Client: The target is ferritin from Laurasiatheria: MASQAQKPLCEACRVAVNYVASYELNINDVYFTMTCYYDEESDAPVYVPFFQDQAEVKRAHAKQFIKYLKERQSKICLPVTKRPDIEYWGTDLQAIVIALEMEKELHKHLQELKSLASKNSETDLLEFLKKFLVKQKRNIKVFGIPA

The starting minibinder is: SRILRRLRRIIDAFVPVAGDNDRAKEIIILLRQLYQWIKDGTDIDSDEFNDALQRLLRIIFQAPDGEYDDLYSEAFFLVIELSRYRRRRRRRRR

Structure prediction before any mutation:
């Protein structure tokens, strides 16, 4: 689009966008691990494609963030982020609790990035973030225990 | 039974929102089919039962933001309960 991104992101926003992309890939990796874990538990076959779908969503989101960095002529430099060390996958409900916690943490990172974008007048980045913030808020609600 | 009552309650909650909402209509169809399979004691071990659960999860997580999110959350946890119900029934038949 001709109106997009005539200059690189400010440094603070560039670093934060890279961090969110990396965190999306961490979540993708955890969901992939869940598919592998539940593949051995054939009594609940619905969870393998379910967690596979969740992994693909996060991979796609990470790709969109990386594409955004390219569109903004900004350096791609994904930091090493700590992967959750999940020693035990008890029940399907325990996996859902872990998923909810990851989705909440991602939402926190997205909100921090939104605040940083606003502070630095990165209006194009704010527009880019809208759909991710809305989707993430919904994911948290759906994964959470109903009222 | 408890699961049939919960299925009925959630079906009834989706009916008022189904007018122009194709996602809600499909959810109702799937939940009614699951209800009938459980009531009749048939097809619980079937691929069709699992396919219905998987389709429900896809609709729930693909629905637009703000579209009855609490109701979709209830449907999500109902799917988890239905998967557990199926697993318990399979183990008893061994």
């Amino acid at each position: 689009m001709a109106s997009q991104a005539q200059k690189p992101l400010c440094e603070a926003c560039r670093v934060a966008v890279n961090y969110v992309a990396s965190y999306e890939l961490n979540i993708n990796d955890v969901y992939f691990t869940m598919t592998c874990y539940y593949d051995e538990e054939s009594d609940a076959p619905v969870y393998v494609p379910f967690f596979q779908d969740q992994a693909e969503v996060k991979r796609a989101h990470a790709k969109q963030f990386i594409k955004y960095l390219k569109e903004r002529q900004s350096k791609i430099c994904l930091p090493v982020t700590k992967r959750p060390d999940i020693e035990y996958w008890g029940t399907d409900l325990q996996a859902i609790v872990i998923a909810l916690e990851m989705e909440k943490e991602l939402h926190k990172h997205l909100q921090e990035l939104k605040s940083l974008a606003s502070k630095n007048s990165e209006t194009d980045l704010l527009e880019f973030l809208k759909k991710f913030l809305v989707k993430q808020k919904r994911n948290i609600k759906v994964f959470g225990i109903p009222a | 039974s408890r699961i049939l009552r919960r299925l009925r309650r959630i079906i009834d909650a989706f009916v008022p929102v189904a007018g122009d909402n194709d996602r809600a209509k499909e959810i109702i169809i799937l939940l009614r089919q699951l209800y009938q399979w459980i009531k009749d004691g048939t097809d619980i071990d079937s691929d069709e039962f699992n396919d219905a659960l998987q389709r429900l999860l896809r609709i729930i997580f693909q629905a637009p933001d703000g579209e009855y999110d609490d109701l979709y959350s209830e449907a999500f946890f109902l799917v988890i309960e239905l998967s557990r119900y199926r697993r318990r029934r399979r183990r008893r038949r061994r």

Consultant: All structures and binding changes here are computed predictions, not laboratory measurements.

Client: The first design changes the binder's F to Y at position 76, R to Y at 84 and R to M at 94. On the target, F76 packs against F50, I96, V142 and F143, R84 pairs with D92 and touches L93, and R94 pairs with D43. What happens?

Consultant: It is predicted to bind much worse. Y76 keeps only the target's V142 and F143, and both salt bridges disappear. A hydroxyl may suit that greasy patch poorly, though the lost charges could matter as much.

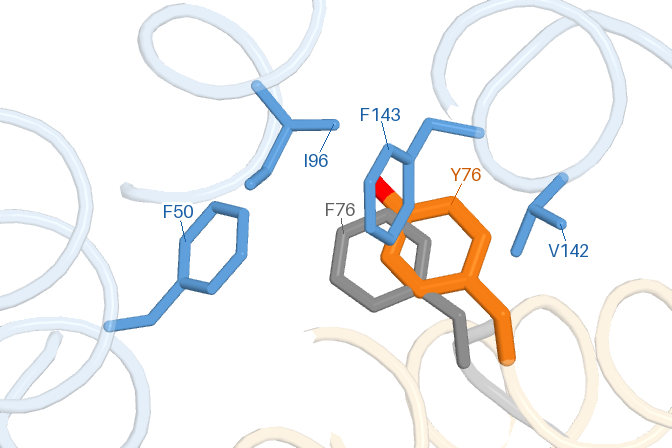
F to Y at position 76 near the target's F50, I96, V142 and F143, with the old side chain gray, the new one orange and target residues blue. Throughout, dashed lines are the polar contacts of just the one model drawn; the text goes by what most predictions agree on, which may be fewer bonds.

Client: Back on the starting parent, what about L to W at position 53, P to T at 64 and D to S at 69? L53 grazes the target's V46, P64's backbone hydrogen-bonds to its R138, and D69 pairs with R138 and touches K141.

Consultant: These are predicted to be very harmful. No reliable binding arrangement emerges, so contacts cannot explain the result. A weakened hold on the target's R138 is one possibility.

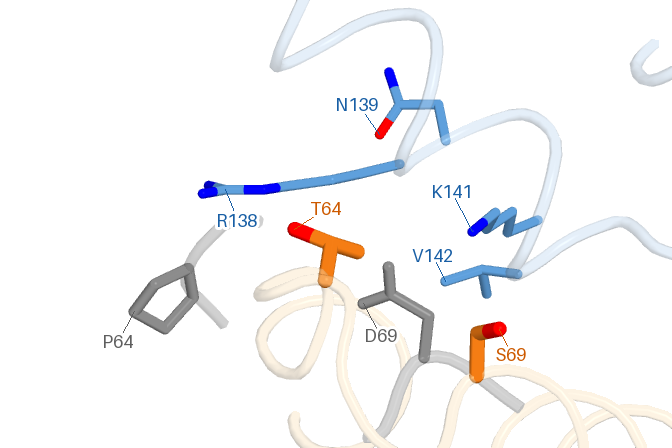
D to S at position 69 and P to T at 64, near the target's R138 and K141.

Client: And I to M at position 80 with R to K at 84? I80 brushes the target's Y47, D92, L93 and I96, while R84 pairs with D92.

Consultant: Predicted binding is far worse. M80 packs more closely and hydrogen-bonds to the target's Y47 through the backbone, but K84 loses the salt bridge. Positive charge alone may not replace arginine's reach and shape.

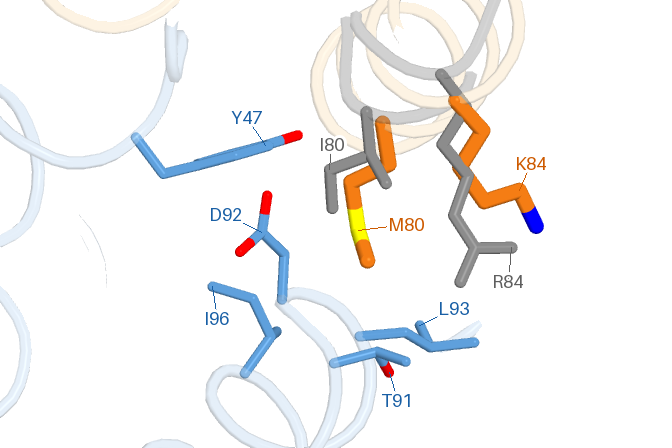
I to M at position 80 and R to K at 84, near the target's Y47, D92, L93 and I96.

Client: Suppose we change A to W at position 63 and R to V at 84? A63's backbone bonds to the target's R138, and R84 still pairs with its D92.

Consultant: The pair is predicted to do considerable harm. W63 hardly reaches R138, V84 has no lasting contact, and the binder's D65 leaves the target's V134 and R138. A distorted loop or the missing salt bridge could be responsible.

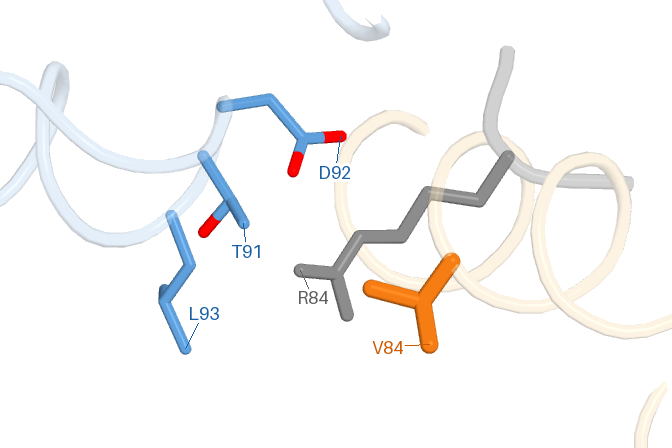
R to V at position 84, near the target's D92 and L93.

Client: How about E to P at position 67, E to R at 74 and F to H at 77? E67 has no steady partner, E74 rests on the target's P146, and F77 covers its I96 and F143 through P146.

Consultant: This design is predicted to bind better and becomes the parent, with all three mutations. H77 gives up the target's I96 but hydrogen-bonds to the backbone of F143 and G144. R74 still rests on P146, and P67 stays clear of the target. Histidine plausibly satisfies exposed backbone where a helix ends, and proline may stiffen the binder's loop, but their contributions cannot be separated.

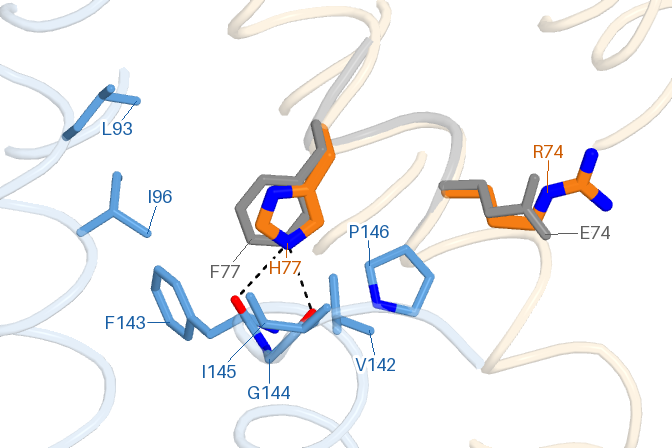
F to H at position 77 and E to R at 74, near the target's F143, G144 and P146.

Client: What of S to Y at position 83 and R to T at 87? S83 skims the target's V46 and Y47, and R87 touches its D43 and pairs with D92.

Consultant: That is predicted to bind far worse than the new parent. Y83 gains the target's V46, but T87 only touches D43, and the binder's R90 loses its salt bridge to that residue too. This acidic region probably favors long, positive side chains.

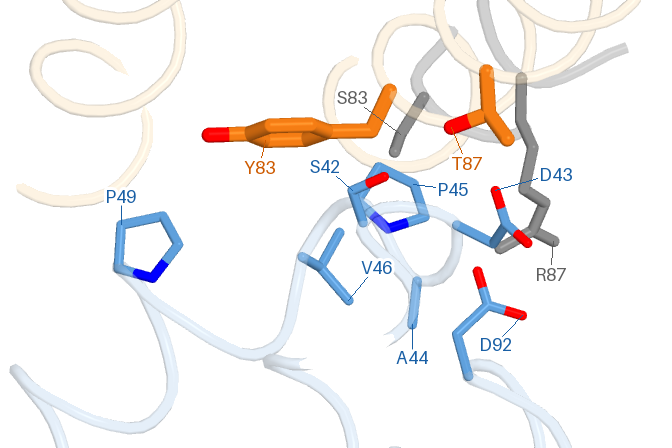
R to T at position 87 and S to Y at 83, near the target's D43, V46 and D92.

Client: Consider R to Y at position 58, D to H at 69 and I to M at 80. R58 pairs with the target's D53, D69 pairs with its R138, and I80 lies against Y47 and I96.

Consultant: The prediction is that they are strongly harmful. Y58 scarcely meets the target's D53, and H69 touches K141 instead of R138. M80 again adds contacts, apparently too little to offset the lost salt bridges, though it may carry its own cost.

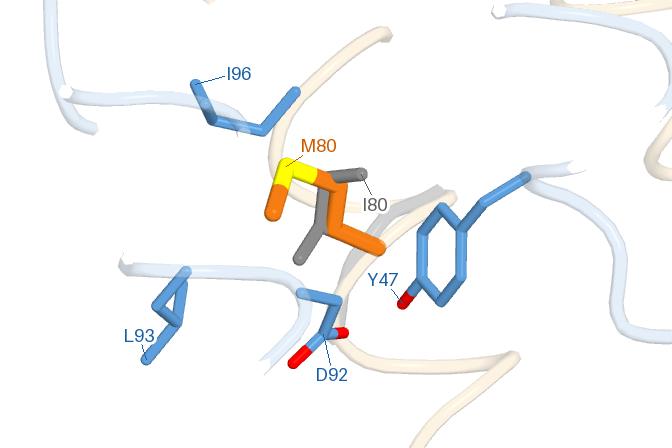
I to M at position 80, near the target's Y47, L93 and I96.

Client: What if we change D to A at position 70 and S to V at 73? D70 touches the target's K141 and bonds to A147's backbone, while S73 bonds to the backbone of its K141, V142 and G144.

Consultant: It is predicted to bind much worse. A70 loses contact, and V73 merely leans on the target's K141 and V142. Neither side chain can hydrogen-bond, which likely leaves the target's backbone unsatisfied.

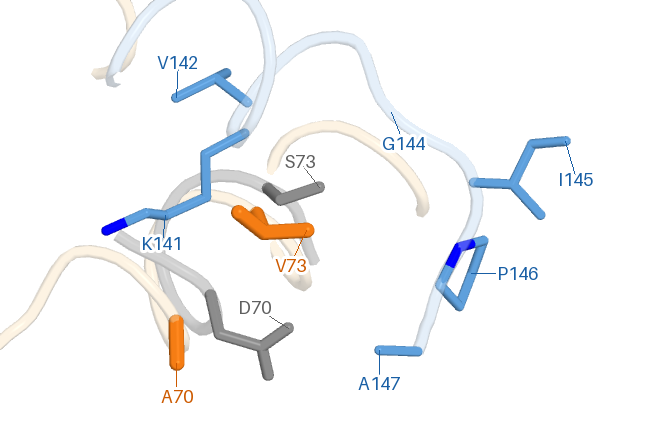
S to V at position 73 and D to A at 70, near the target's K141, V142, G144 and A147.

Client: And P to D at position 64, R to Y at 74 and R to Y at 91? P64's backbone holds the target's R138, R74 lies on its P146, and R91 grazes D43.

Consultant: These are predicted to be harmful. Y74 keeps the target's P146 and Y91 hydrogen-bonds to D43, but D64 largely lets go of R138 despite their opposite charges. Loop shape may count for more than charge there.

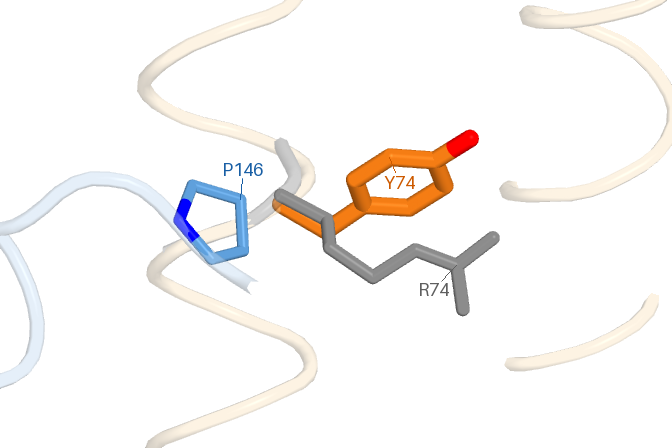
R to Y at position 74, beside the target's P146.

Client: How do F to Y at position 61 and P to N at 64 fare? F61 sits against the target's F50, V142 and F143 with a backbone bond to K135, and P64 bonds to its R138.

Consultant: The design is predicted to bind substantially worse. Y61 hydrogen-bonds to the target's Q54 and, through the backbone, R138, but leaves V142. N64 hardly meets R138. The hydroxyl may draw the ring out of place while the loop loosens.

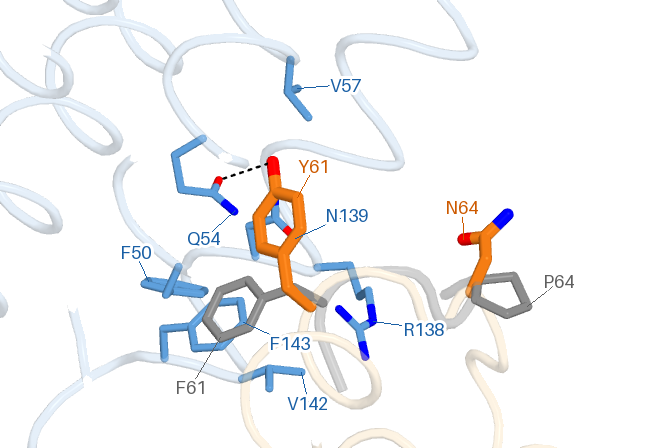
F to Y at position 61 and P to N at 64, near the target's F50, Q54, R138 and F143.

Client: Take F to L at position 61 and S to T at 73. F61 fills the target's F50, V142 and F143 patch, and S73 bonds to the nearby target backbone.

Consultant: Although conservative, they are predicted to be severely harmful. The binder finds no dependable placement, so any reason is a guess. Leucine may underfill the patch, or threonine's methyl may crowd the backbone.

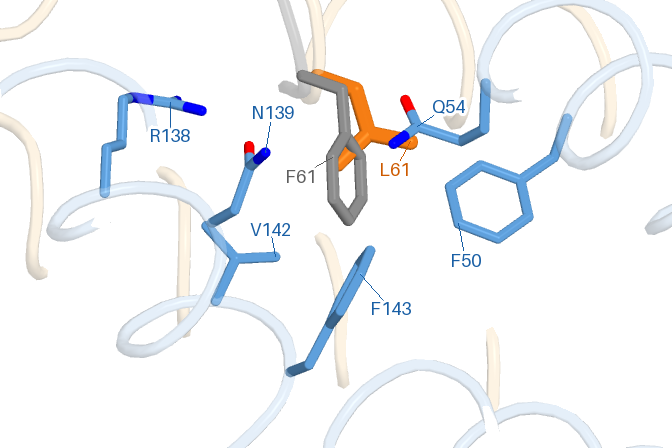
F to L at position 61, near the target's F50, V142 and F143.

Client: What about D to E at position 70 and S to V at 83? D70 touches the target's K141 and bonds to A147, while S83 only skims its V46 and Y47.

Consultant: Both together are predicted to be helpful, and this design becomes the parent. E70 keeps the bond to the target's A147 and now lies against P146, while V83 packs against A44 and Y47. A compact hydrophobic side chain probably suits that surface, and glutamate's extra length may help too.

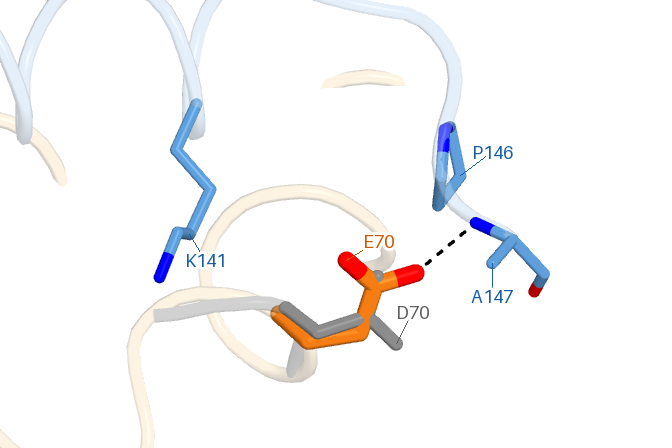
D to E at position 70, near the target's K141, P146 and A147.

Client: Then F to K at position 61 and E to N at 70? F61 occupies the target's aromatic patch, and E70 holds its P146 and A147.

Consultant: This is predicted to bind far worse. K61 keeps the target's F50 but turns toward D53 and Q54, abandoning V142 and F143, and N70 only grazes K141. A charged side chain seems a poor match for that nonpolar patch.

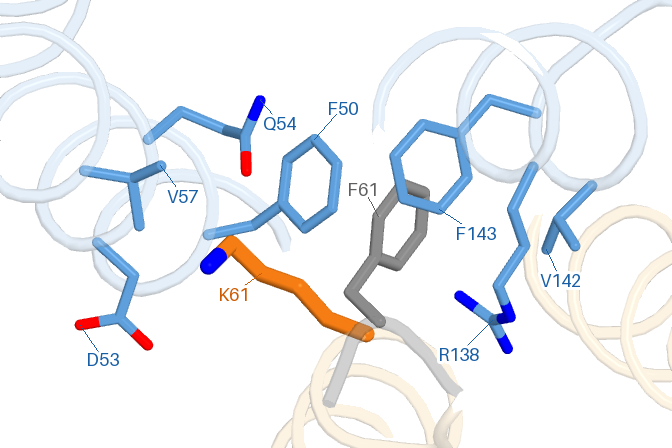
F to K at position 61, near the target's F50, D53, Q54, V142 and F143.

Client: And L to F at position 53, F to G at 61 and R to S at 91? L53 brushes the target's V46, F61 packs against its F50, V142 and F143, and R91 now pairs with D43.

Consultant: They are predicted to be highly harmful. F53 gains packing on the target's V46, but G61 has only a backbone bond to the target's Q54, and S91 loses contact. The emptied patch is a likely cause, since every replacement of F61 has accompanied a large predicted loss.

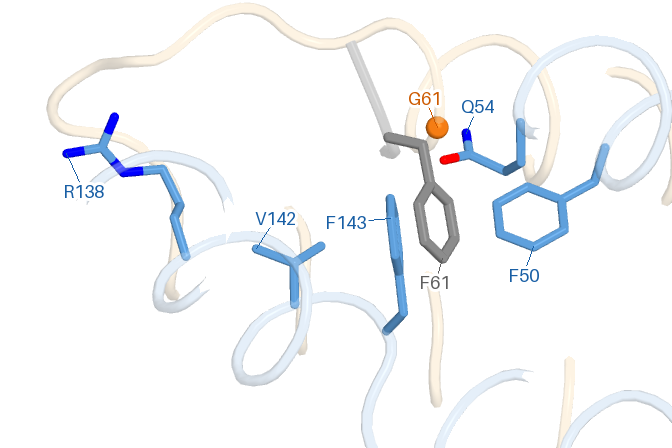
F to G at position 61, near the target's F50, Q54, V142 and F143.

Client: What happens with D to E at position 65, E to D at 70 and R to A at 74? D65 rests on the target's V134 and R138, E70 holds its P146 and A147, and R74 touches P146.

Consultant: The mutations are predicted to be harmless, with about the same result, so the parent stays. E65 keeps the same partners, while D70 and A74 barely reach the target. These positions look tolerant, hinting that V83 mattered more than E70 earlier.

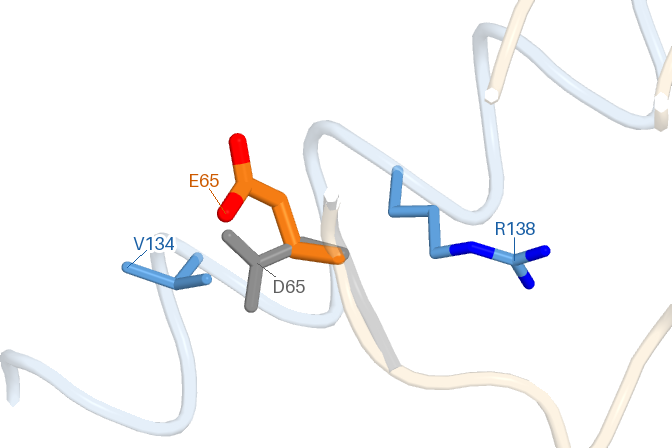
D to E at position 65, near the target's V134 and R138.

Client: How about Q to E at position 54, R to E at 58 and P to S at 64? The binder's Q54 packs against the target's V46 and P49, R58 pairs with its D53, and P64 bonds to R138.

Consultant: It is predicted to bind much worse, and no trustworthy complex forms to show why. New negative charges near the target's D53 could be repelled, and losing proline may relax the loop.

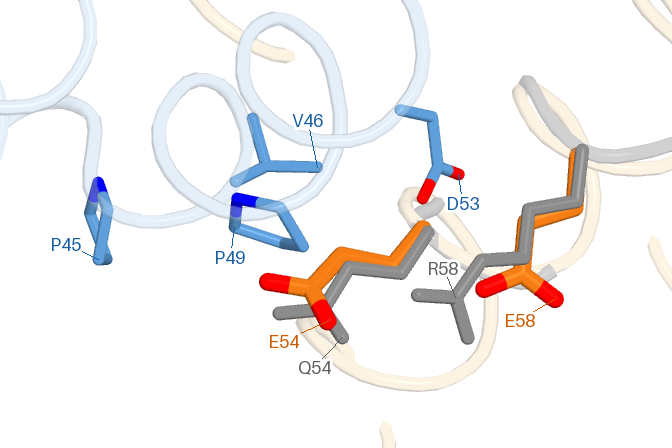
Q to E at position 54 and R to E at 58, laid onto the parent's pose near the target's V46, P49 and D53.

Client: Which design is best overall?

Consultant: The current parent, carrying P67, E70, R74, H77 and V83. It has a confidently modelled interface and is predicted to bind better than the start: SRILRRLRRIIDAFVPVAGDNDRAKEIIILLRQLYQWIKDGTDIDSDEFNDALQRLLRIIFQAPDGPYDELYSRAFHLVIELVRYRRRRRRRRR

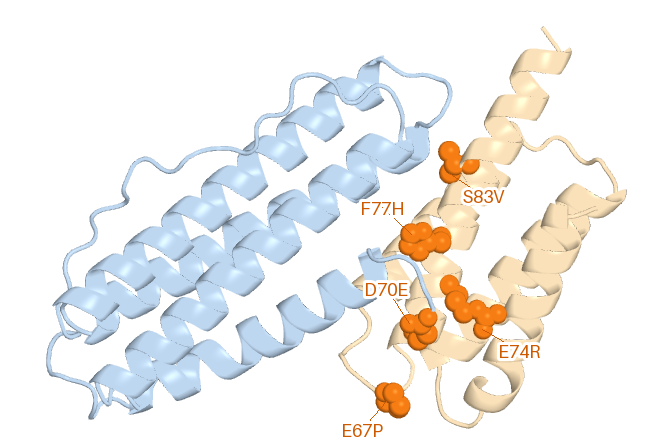
The final complex, with the target pale blue, the binder pale orange and side chains that differ from the start as orange spheres.

Client: So what does this target want from a binder?

Consultant: The predictions favor phenylalanines at binder positions 61 and 76, against the target's F50, V142 and F143, with compact hydrophobic residues at 80 and 83 beside its Y47. They favor S73 and H77 for bonding to the target's backbone from K141 to G144, and P64 and D69 for holding its R138. Arginines suit positions 58, 87, 90 and 91, facing the target's D53, D92 and D43. R84 also seems worth keeping, although its salt bridge is not a steady feature of the final model. Positions 65 and 74 appear more forgiving.

They disfavor replacing F61 or P64, adding a hydroxyl at 76, branching the side chain at 73, and trading salt bridges for extra packing. Because mutations always came in groups, each of these preferences is an inference.